# Side-chain swaps in a nanobody modelled against PilT

The target is twitching motility protein PilT from Spirochaetota, possibly a single domain of it.

Target sequence: MNILLDTHIALWSLVDDSRLDKKARTMIEREDNRIFWSVASMWEVAIKHSLKPDRIPLSGAEFLHYCEQAGYECLPIRERHVMALESLPLIHADPFDRILVSQALAEAMVLLTHDTILSGYGEPVVVV

Starting nanobody, numbered sequentially rather than by an antibody scheme: QVQLQESGGGLVQAGGSLRLSCAVSGSTFSKVIMDWYRQAPGKQRELVASLIGNGATGYADSVKGRFTITRDNAKNTVYLQMNSLKPEDTAVYYCHALLFEDPDSDDMPGYWGQGTQVTVSS

The two are predicted to dock like this:
């Protein structure tokens, strides 16, 4: 299956953080699964780094390099992803989460997240 | 607190080899990305090699095939094996650890070693 990682899951997988659930770890490590990271997550990392460079030393460029090292595939943001946003229920306001959900819907991917609020979007979201 | 101590730098002839070590103390190493950076005089610090949590490695194009990063978890030590050294590899080499305790936290500490000088003579 094709799996889109949210920003936190991507970061946790890159460092093998113990907060990464066993189910999530198994899904990411399965040979027959394709693992994607979104340019939206790179954008979020770049913003956090820019705002707090002393406390968030990971740059967007480093995030990209580590994801490539891990063998994760890039998912660019396309106009169809932005169009899918108009169909999302108004569950919360975080624009990075909303574009990730929209991308997962438009690309028929599973969105892997730790954020229980996102379960309200339904079937593309797997909370771990 | 996490502390990083580099060793193994020195003067070496072009074509020679060195092995840098970075001893890491004060944290669990299963939760870190370990990197080697270098900085030549008057230049910006640049990433040379990285080892991420799942064991995958990455290298700058300028060192690919010549340098190898490895980790010994039992010794809490990261190594940089540098072969076929060139004068252009002359720099201070820094060990760096990046710890992702919580992406939602304001605390995402990175730790730097003191650096070890590598000088490659022609």
């Amino acid at each position: 299956m094709n799996i889109l990682l949210d920003t936190h899951i991507a970061l946790w997988s890159l460092v093998d953080d113990s907060r990464l659930d066993k189910k999530a770890r198994t899904m990411i490590e399965r040979e027959d699964n394709r693992i994607f990271w979104s340019v939206a997550s790179m954008w979020e990392v770049a913003i956090k780094h820019s705002l707090k460079p002393d406390r968030i030393p990971l740059s967007g460029a480093e995030f990209l390099h580590y994801c490539e090292q891990a063998g994760y595939e890039c998912l660019p943001i396309r106009e169809r992803h932005v169009m899918a946003l108009e169909s999302l229920p108004l569950i919360h306001a975080d624009p990075f989460d909303r574009i990730l959900v929209s991308q997962a819907l438009a690309e028929a991917m599973v969105l892997l997240t730790h954020d229980t609020i996102l379960s309200g979007y339904g079937e593309p979201v797997v909370v771990v | 607190q996490v502390q990083l101590q580099e060793s193994g730098g020195g003067l070496v002839q072009a074509g020679g080899s060195l092995r840098l070590s970075c001893a890491v103390s004060g944290s669990t190493f299963s939760k870190v990305i370990m990197d080697w950076y270098r900085q030549a005089p008057g230049k910006q610090r640049e990433l040379v090699a990285s080892l991420i949590g799942n064991g995958a490695t990455g290298y700058a194009d300028s060192v690919k095939g010549r340098f190898t990063i490895t980790r010994d978890n039992a010794k809490n030590t990261v190594y940089l094996q540098m072969n076929s050294l060139k004068p252009e590899d002359t720099a201070v080499y820094y060990c760096h650890a990046l710890l992702f305790e919580d992406p939602d936290s304001d605390d995402m500490p990175g730790y730097w070693g003191q650096g070890t000088q590598v000088t490659v003579s022609s």

All structures and binding outcomes here come from computed predictions, not measurements.

## Positions across the three CDRs

The first variant, p.Gly53Pro, alters CDR2 of the starting nanobody, which has no reliable pose and so no assignable contacts. The modelled interaction gets weaker. The pose stays uncertain, leaving the cause unknown.

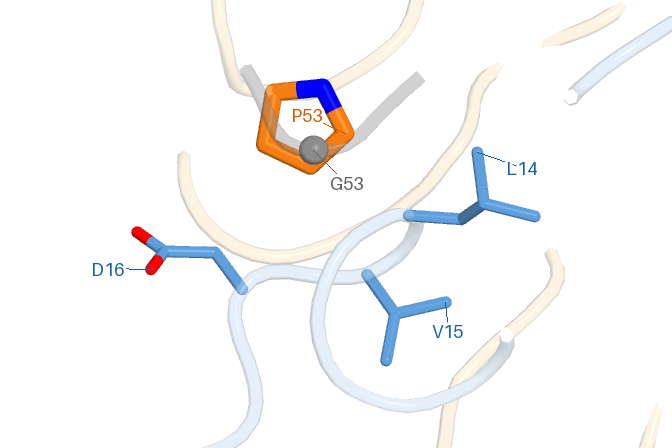
Swap p.Gly53Pro near target Leu14, Val15 and Asp16, with the old side chain gray, the new one orange and target residues blue. Throughout, dashed lines are the polar contacts of just the one model drawn; only those that persist from model to model count as bonds in the text.

In CDR1, p.Lys31Phe replaces a lysine with no established partner. It is predicted to impair binding. Trading a charge for an aromatic ring yields no dependable pose to interpret.

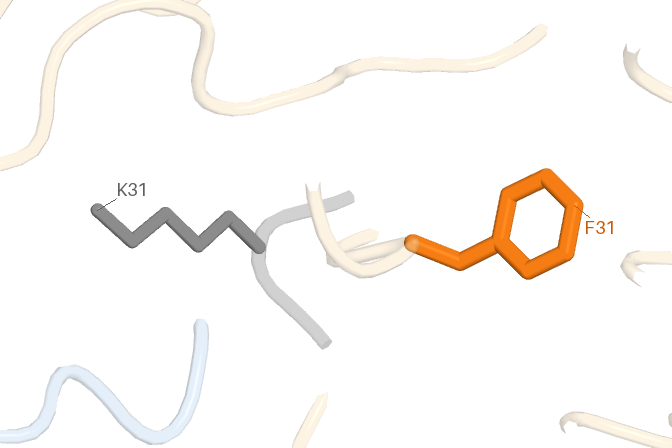
Swap p.Lys31Phe, with the old binder laid onto the new pose and no target residue close enough to draw.

The CDR3 swap p.Asp106Thr removes an acid whose contacts are likewise undefined. Modelled binding weakens, again without a trustworthy pose, and the starting design remains the incumbent.

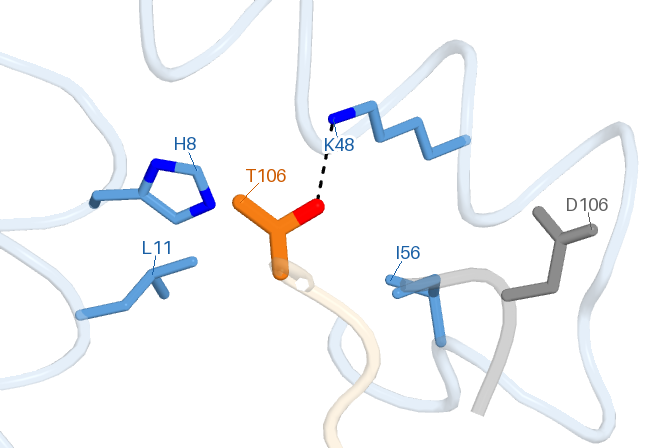
Swap p.Asp106Thr, with the old binder laid onto the new pose, beside target His8, Leu11, Lys48 and Ile56.

## CDR2 and the target helices

With p.Gly58Arg, a long, charged side chain replaces another residue lacking known contacts. The modelled interaction gets stronger, and this variant becomes the incumbent. A credible pose emerges, in which Arg58 lies against target His65 and Gln69 and hydrogen bonds to the latter. Arginine's reach and polar tip probably help anchor CDR2 on this helix.

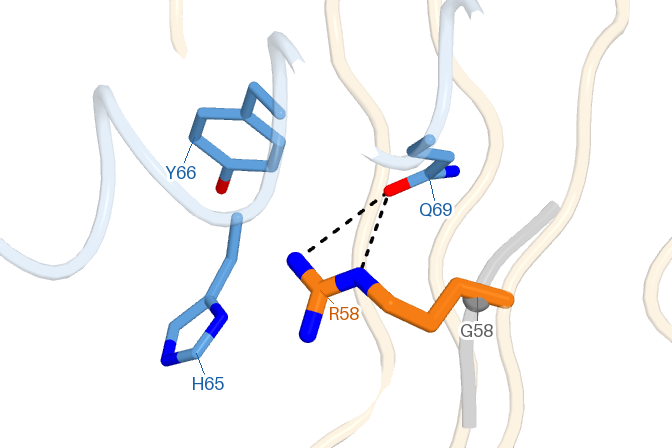
Swap p.Gly58Arg beside target His65, Tyr66 and Gln69.

Next, p.Gly53Ala adds a methyl group where glycine makes a main-chain hydrogen bond with target Leu14. It is predicted to improve binding and is carried forward. Ala53 keeps that bond and nestles against target Val15 and Asp16, although binder Lys31 stops packing against Asp16. The methyl may fill a small gap while preserving a backbone geometry that proline, tried in the starting design, could distort.

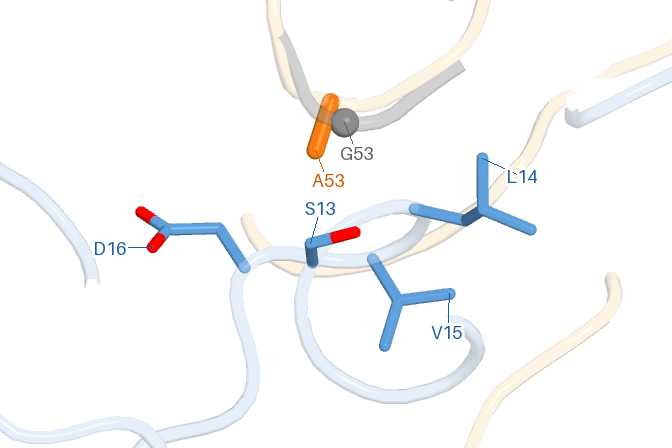
Swap p.Gly53Ala beside target Ser13, Leu14, Val15 and Asp16.

The swap p.Leu51Phe enlarges a residue that only grazes target Gln69. The modelled interaction weakens. Phe51 gets no more purchase on Gln69, so its bulk seems to add nothing locally. Elsewhere, binder Phe100 gains contact with target Arg19, and binder Asp107 loses a salt bridge to target Lys52.

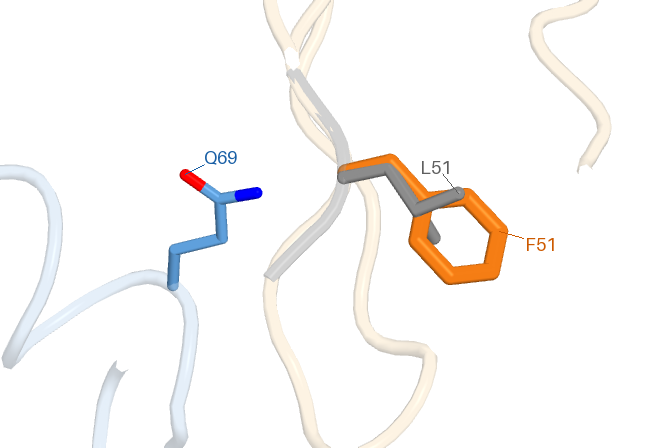
Swap p.Leu51Phe beside target Gln69.

## CDR3 and the surfaces around it

One variant combines p.Thr57Asp, p.Leu98Pro and p.Pro103Arg. In the incumbent, CDR2's Thr57 brushes target Gln69, Leu98 rests against target Leu58, and Pro103 hydrogen bonds through its backbone to target Arg19. The combination is predicted to impair binding greatly. No reliable pose survives. Proline could disrupt the base of CDR3, and the new arginine could repel Arg19, but neither effect is isolated.

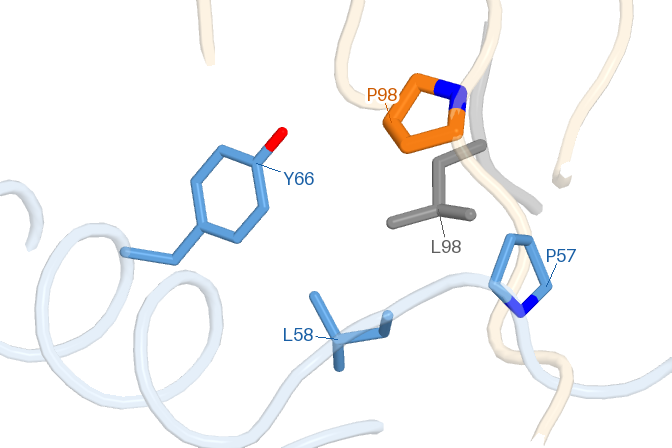
Swap p.Leu98Pro, with the variant laid onto the earlier design's pose, beside target Pro57, Leu58 and Tyr66.

Another joins p.Phe100Leu, p.Ser105Leu and p.Pro109Arg. Phe100 sits against target Leu11, Trp12, Val15 and Asp17, the backbone of Ser105 bonds to target Arg19, and Pro109 skims target Arg55 and Pro57. The modelled interaction gets weaker. Leu100 no longer reaches Leu11, Leu105 loses the Arg19 bond and merely brushes Arg55, and Arg109 brings a like charge close to Arg55. Binder Met108 gains packing on Pro57, while the bridge from binder Asp107 to target Lys52 disappears. Any of the swaps could be responsible.

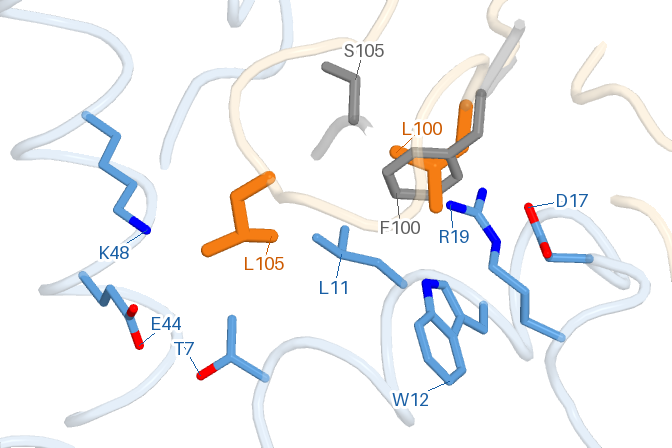
Swaps p.Phe100Leu and p.Ser105Leu, with target residues including Leu11, Trp12, Asp17 and Arg19.

Alone, p.Phe100Trp puts a larger ring against the same patch of target Leu11, Trp12, Val15 and Asp17. Predicted binding falls sharply. Trp100 retains these partners and adds target Arg19; binder Lys31 regains packing on target Asp16, and the Asp107 bridge again breaks. The contacts do not explain so large a drop, though the indole may fit poorly in a space suited to phenylalanine.

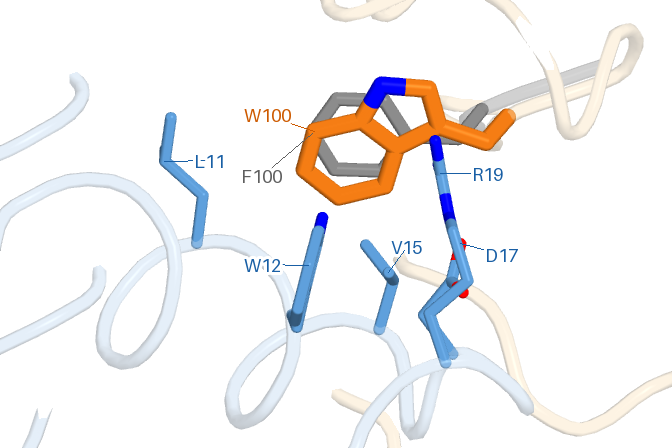
Swap p.Phe100Trp beside target Leu11, Trp12, Val15, Asp17 and Arg19.

The swap p.Pro109Val replaces the proline that lightly touches target Arg55 and Pro57. The modelled interaction gets much stronger, making this the incumbent. Val109 itself only grazes Pro57, but binder Asp106 now forms a salt bridge with target Arg19, and binder Met108 packs against Pro57. Removing proline's constraint may let CDR3 settle, without the positive charge that arginine brought here. The bridge from binder Asp107 to target Lys52 is lost here too, so its loss alone is a poor explanation for the earlier declines.

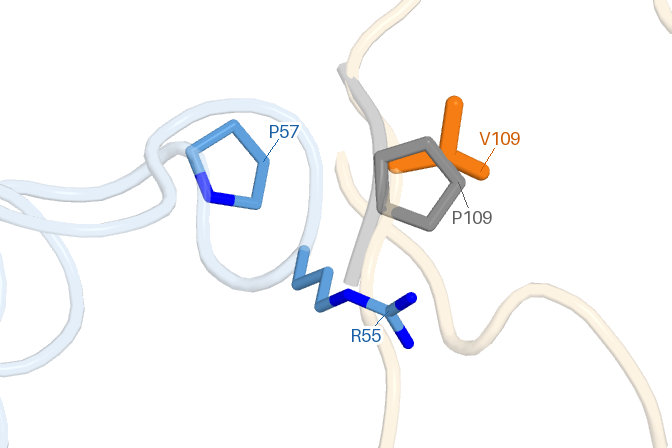
Swap p.Pro109Val beside target Arg55 and Pro57.

Next door, p.Gly110Ser adds a side chain where glycine has only glancing contact with target Pro57. Predicted binding is essentially unchanged, and the incumbent stays. Ser110 sits more closely against Pro57, apparently to little effect.

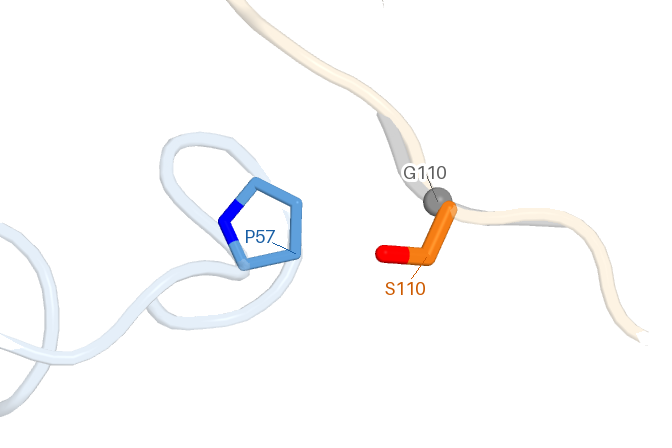
Swap p.Gly110Ser beside target Pro57.

With p.Leu99Thr, a smaller, polar residue replaces a leucine that has no consistent target contact. The modelled interaction holds about level, and the swap is not retained. Thr99 just brushes target Val15, suggesting a peripheral position.

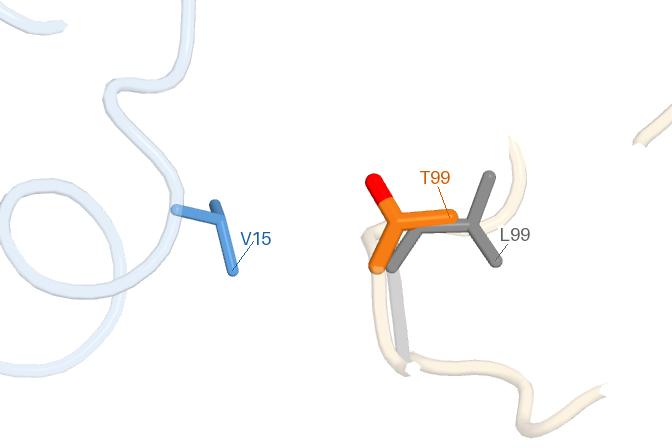
Swap p.Leu99Thr beside target Val15.

## Around target Gln69

A further variant carries p.Leu51Asn, p.Arg58Tyr and p.Asp107Pro. Leu51 grazes target Gln69, Arg58 packs against target His65 and Gln69 with a hydrogen bond to the latter, and Asp107 rests against target Arg55 in a salt bridge. Together the swaps are predicted to impair binding severely. The pose becomes unreliable. Removing polar anchors from two loops at once is a plausible cause, although the three effects cannot be separated.

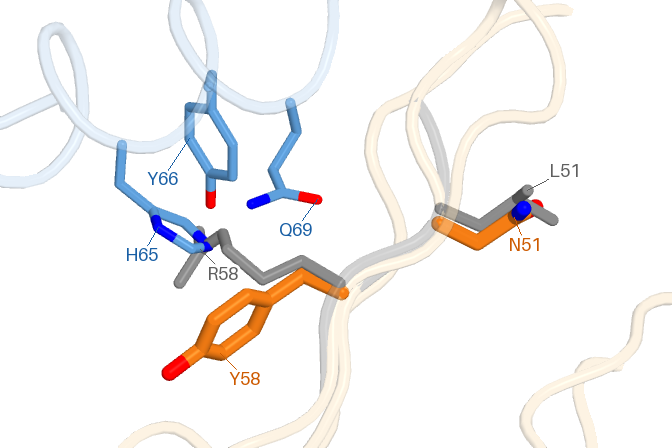
Swaps p.Arg58Tyr and p.Leu51Asn beside target His65, Tyr66 and Gln69.

The swaps p.Val32Pro, p.Ile52Val and p.Ala56Gly also come together. In CDR1, Val32 skims target Val15; in CDR2, Ile52 lies against target Tyr66, Gln69 and Ala70, while Ala56 packs against Gln69 and bonds to it through the backbone. The modelled interaction gets stronger, and all three enter the incumbent. Val52 keeps the isoleucine's partners, Gly56 only brushes Gln69, and Pro32 makes no lasting contact.

The new contacts arise nearby: binder Ser30 packs against target Val15, binder Lys31 forms a main-chain hydrogen bond with Val15, and binder Asn54 bonds to the backbone of target Ala70. Lys31 gives up its salt bridge and hydrogen bond to target Asp16, but also escapes the like charge of target Arg25. The two loops seem to reseat, with no single swap demonstrably responsible.

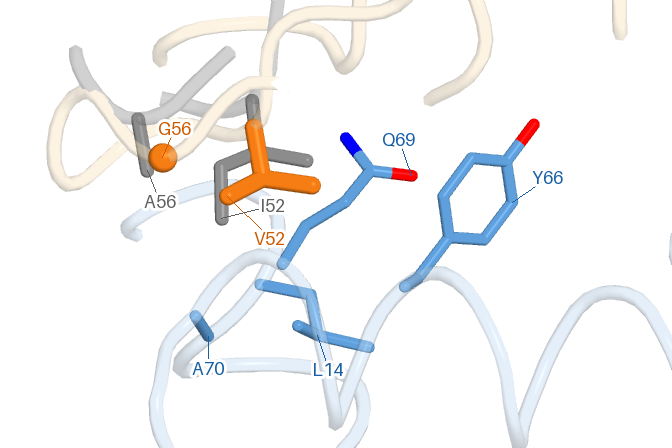
Swaps p.Ile52Val and p.Ala56Gly beside target Leu14, Tyr66, Gln69 and Ala70.

## Around target Val15 and Ser18

In CDR1, p.Ile33Val shortens a side chain lying against target Leu14, Val15 and Tyr66. Predicted binding hardly moves, so Ile33 stays. Valine loses Val15 but keeps the other two, which appears sufficient.

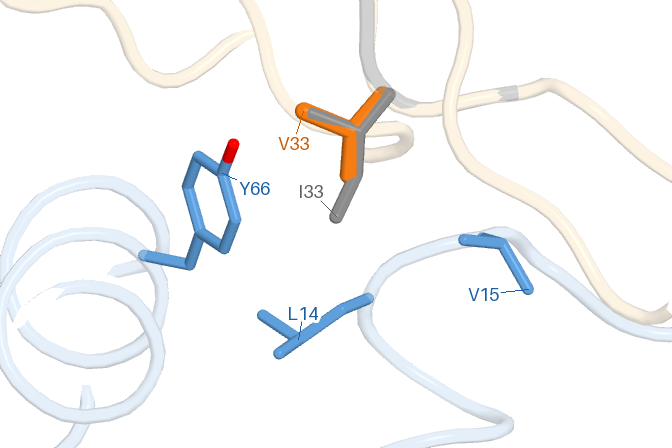
Swap p.Ile33Val beside target Leu14, Val15 and Tyr66.

The swap p.Phe29Tyr adds a hydroxyl to a residue whose main chain hydrogen bonds with that of target Ser18. The modelled interaction is about the same, and the incumbent stands. The bond persists, as expected of a contact that does not involve the ring.

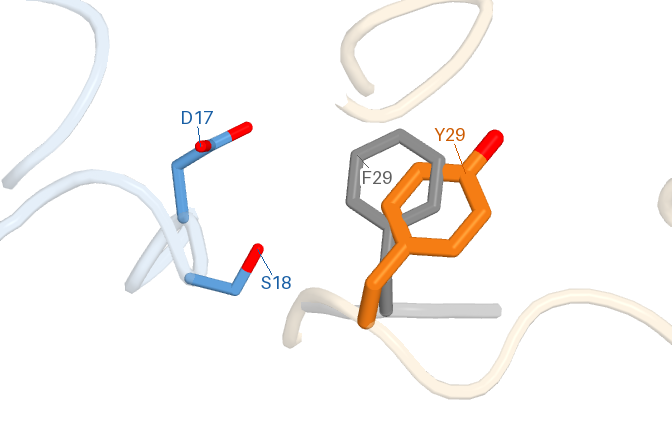
Swap p.Phe29Tyr beside target Asp17 and Ser18.

In CDR3, p.Leu99Val trims a leucine that now lightly touches target Val15. No appreciable change in binding is predicted, and leucine is kept. Val99 has no stable contact, and binder Met108 loses its packing on target Leu11. As with threonine, the result suggests that side chain 99 contributes little.

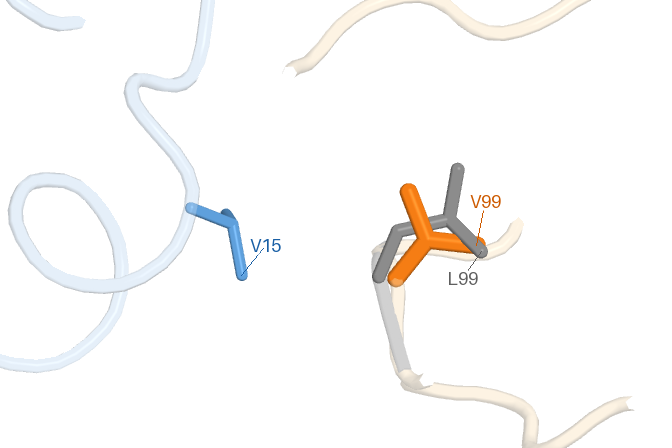
Swap p.Leu99Val beside target Val15.

## The complex and the target's preferences

The best design carries p.Val32Pro, p.Ile52Val, p.Gly53Ala, p.Ala56Gly, p.Gly58Arg and p.Pro109Val. Its modelled interaction is far stronger than that of the start, and its interface is predicted with confidence.

Final nanobody: QVQLQESGGGLVQAGGSLRLSCAVSGSTFSKPIMDWYRQAPGKQRELVASLVANGGTRYADSVKGRFTITRDNAKNTVYLQMNSLKPEDTAVYYCHALLFEDPDSDDMVGYWGQGTQVTVSS

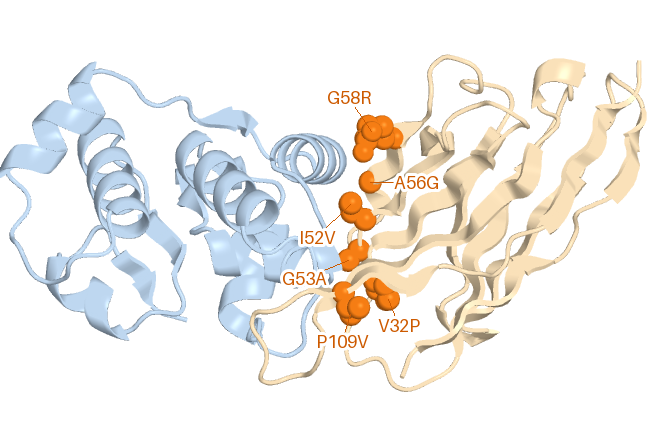
The whole final complex, with the target pale blue, the binder pale orange and side chains differing from the start as orange spheres.

The predictions favor hydrophobic side chains of moderate size over the target's nonpolar surface. Binder Phe100 covers target Leu11, Trp12 and Val15; binder Leu98 and Met108 meet target Pro57; and isoleucine or valine at binder positions 33 and 52 lies against target Tyr66. A small alanine suits position 53, beside target Val15 and Asp16.

Around this core, the models favor polar partners: binder Arg58 and Ser50 for target Gln69, binder Asp35 for target Tyr66, and binder Asp106 for target Arg19. Of these, Ser50 and Asp35 are never varied. Binder residues 29, 31, 53 and 108 add main-chain hydrogen bonds, and valine is preferred to proline at 109, probably for the loop shape it allows. Positions 29, 99 and 110 tolerate the modest swaps tried.

The predictions argue against larger rings at binder positions 51 and 100 and, in the starting design, against Pro53, Phe31 and Thr106. On the less certain evidence of combined swaps, they also discourage proline at 98 or 107, removal of binder Arg58, and positive charge facing target Arg19 or Arg55.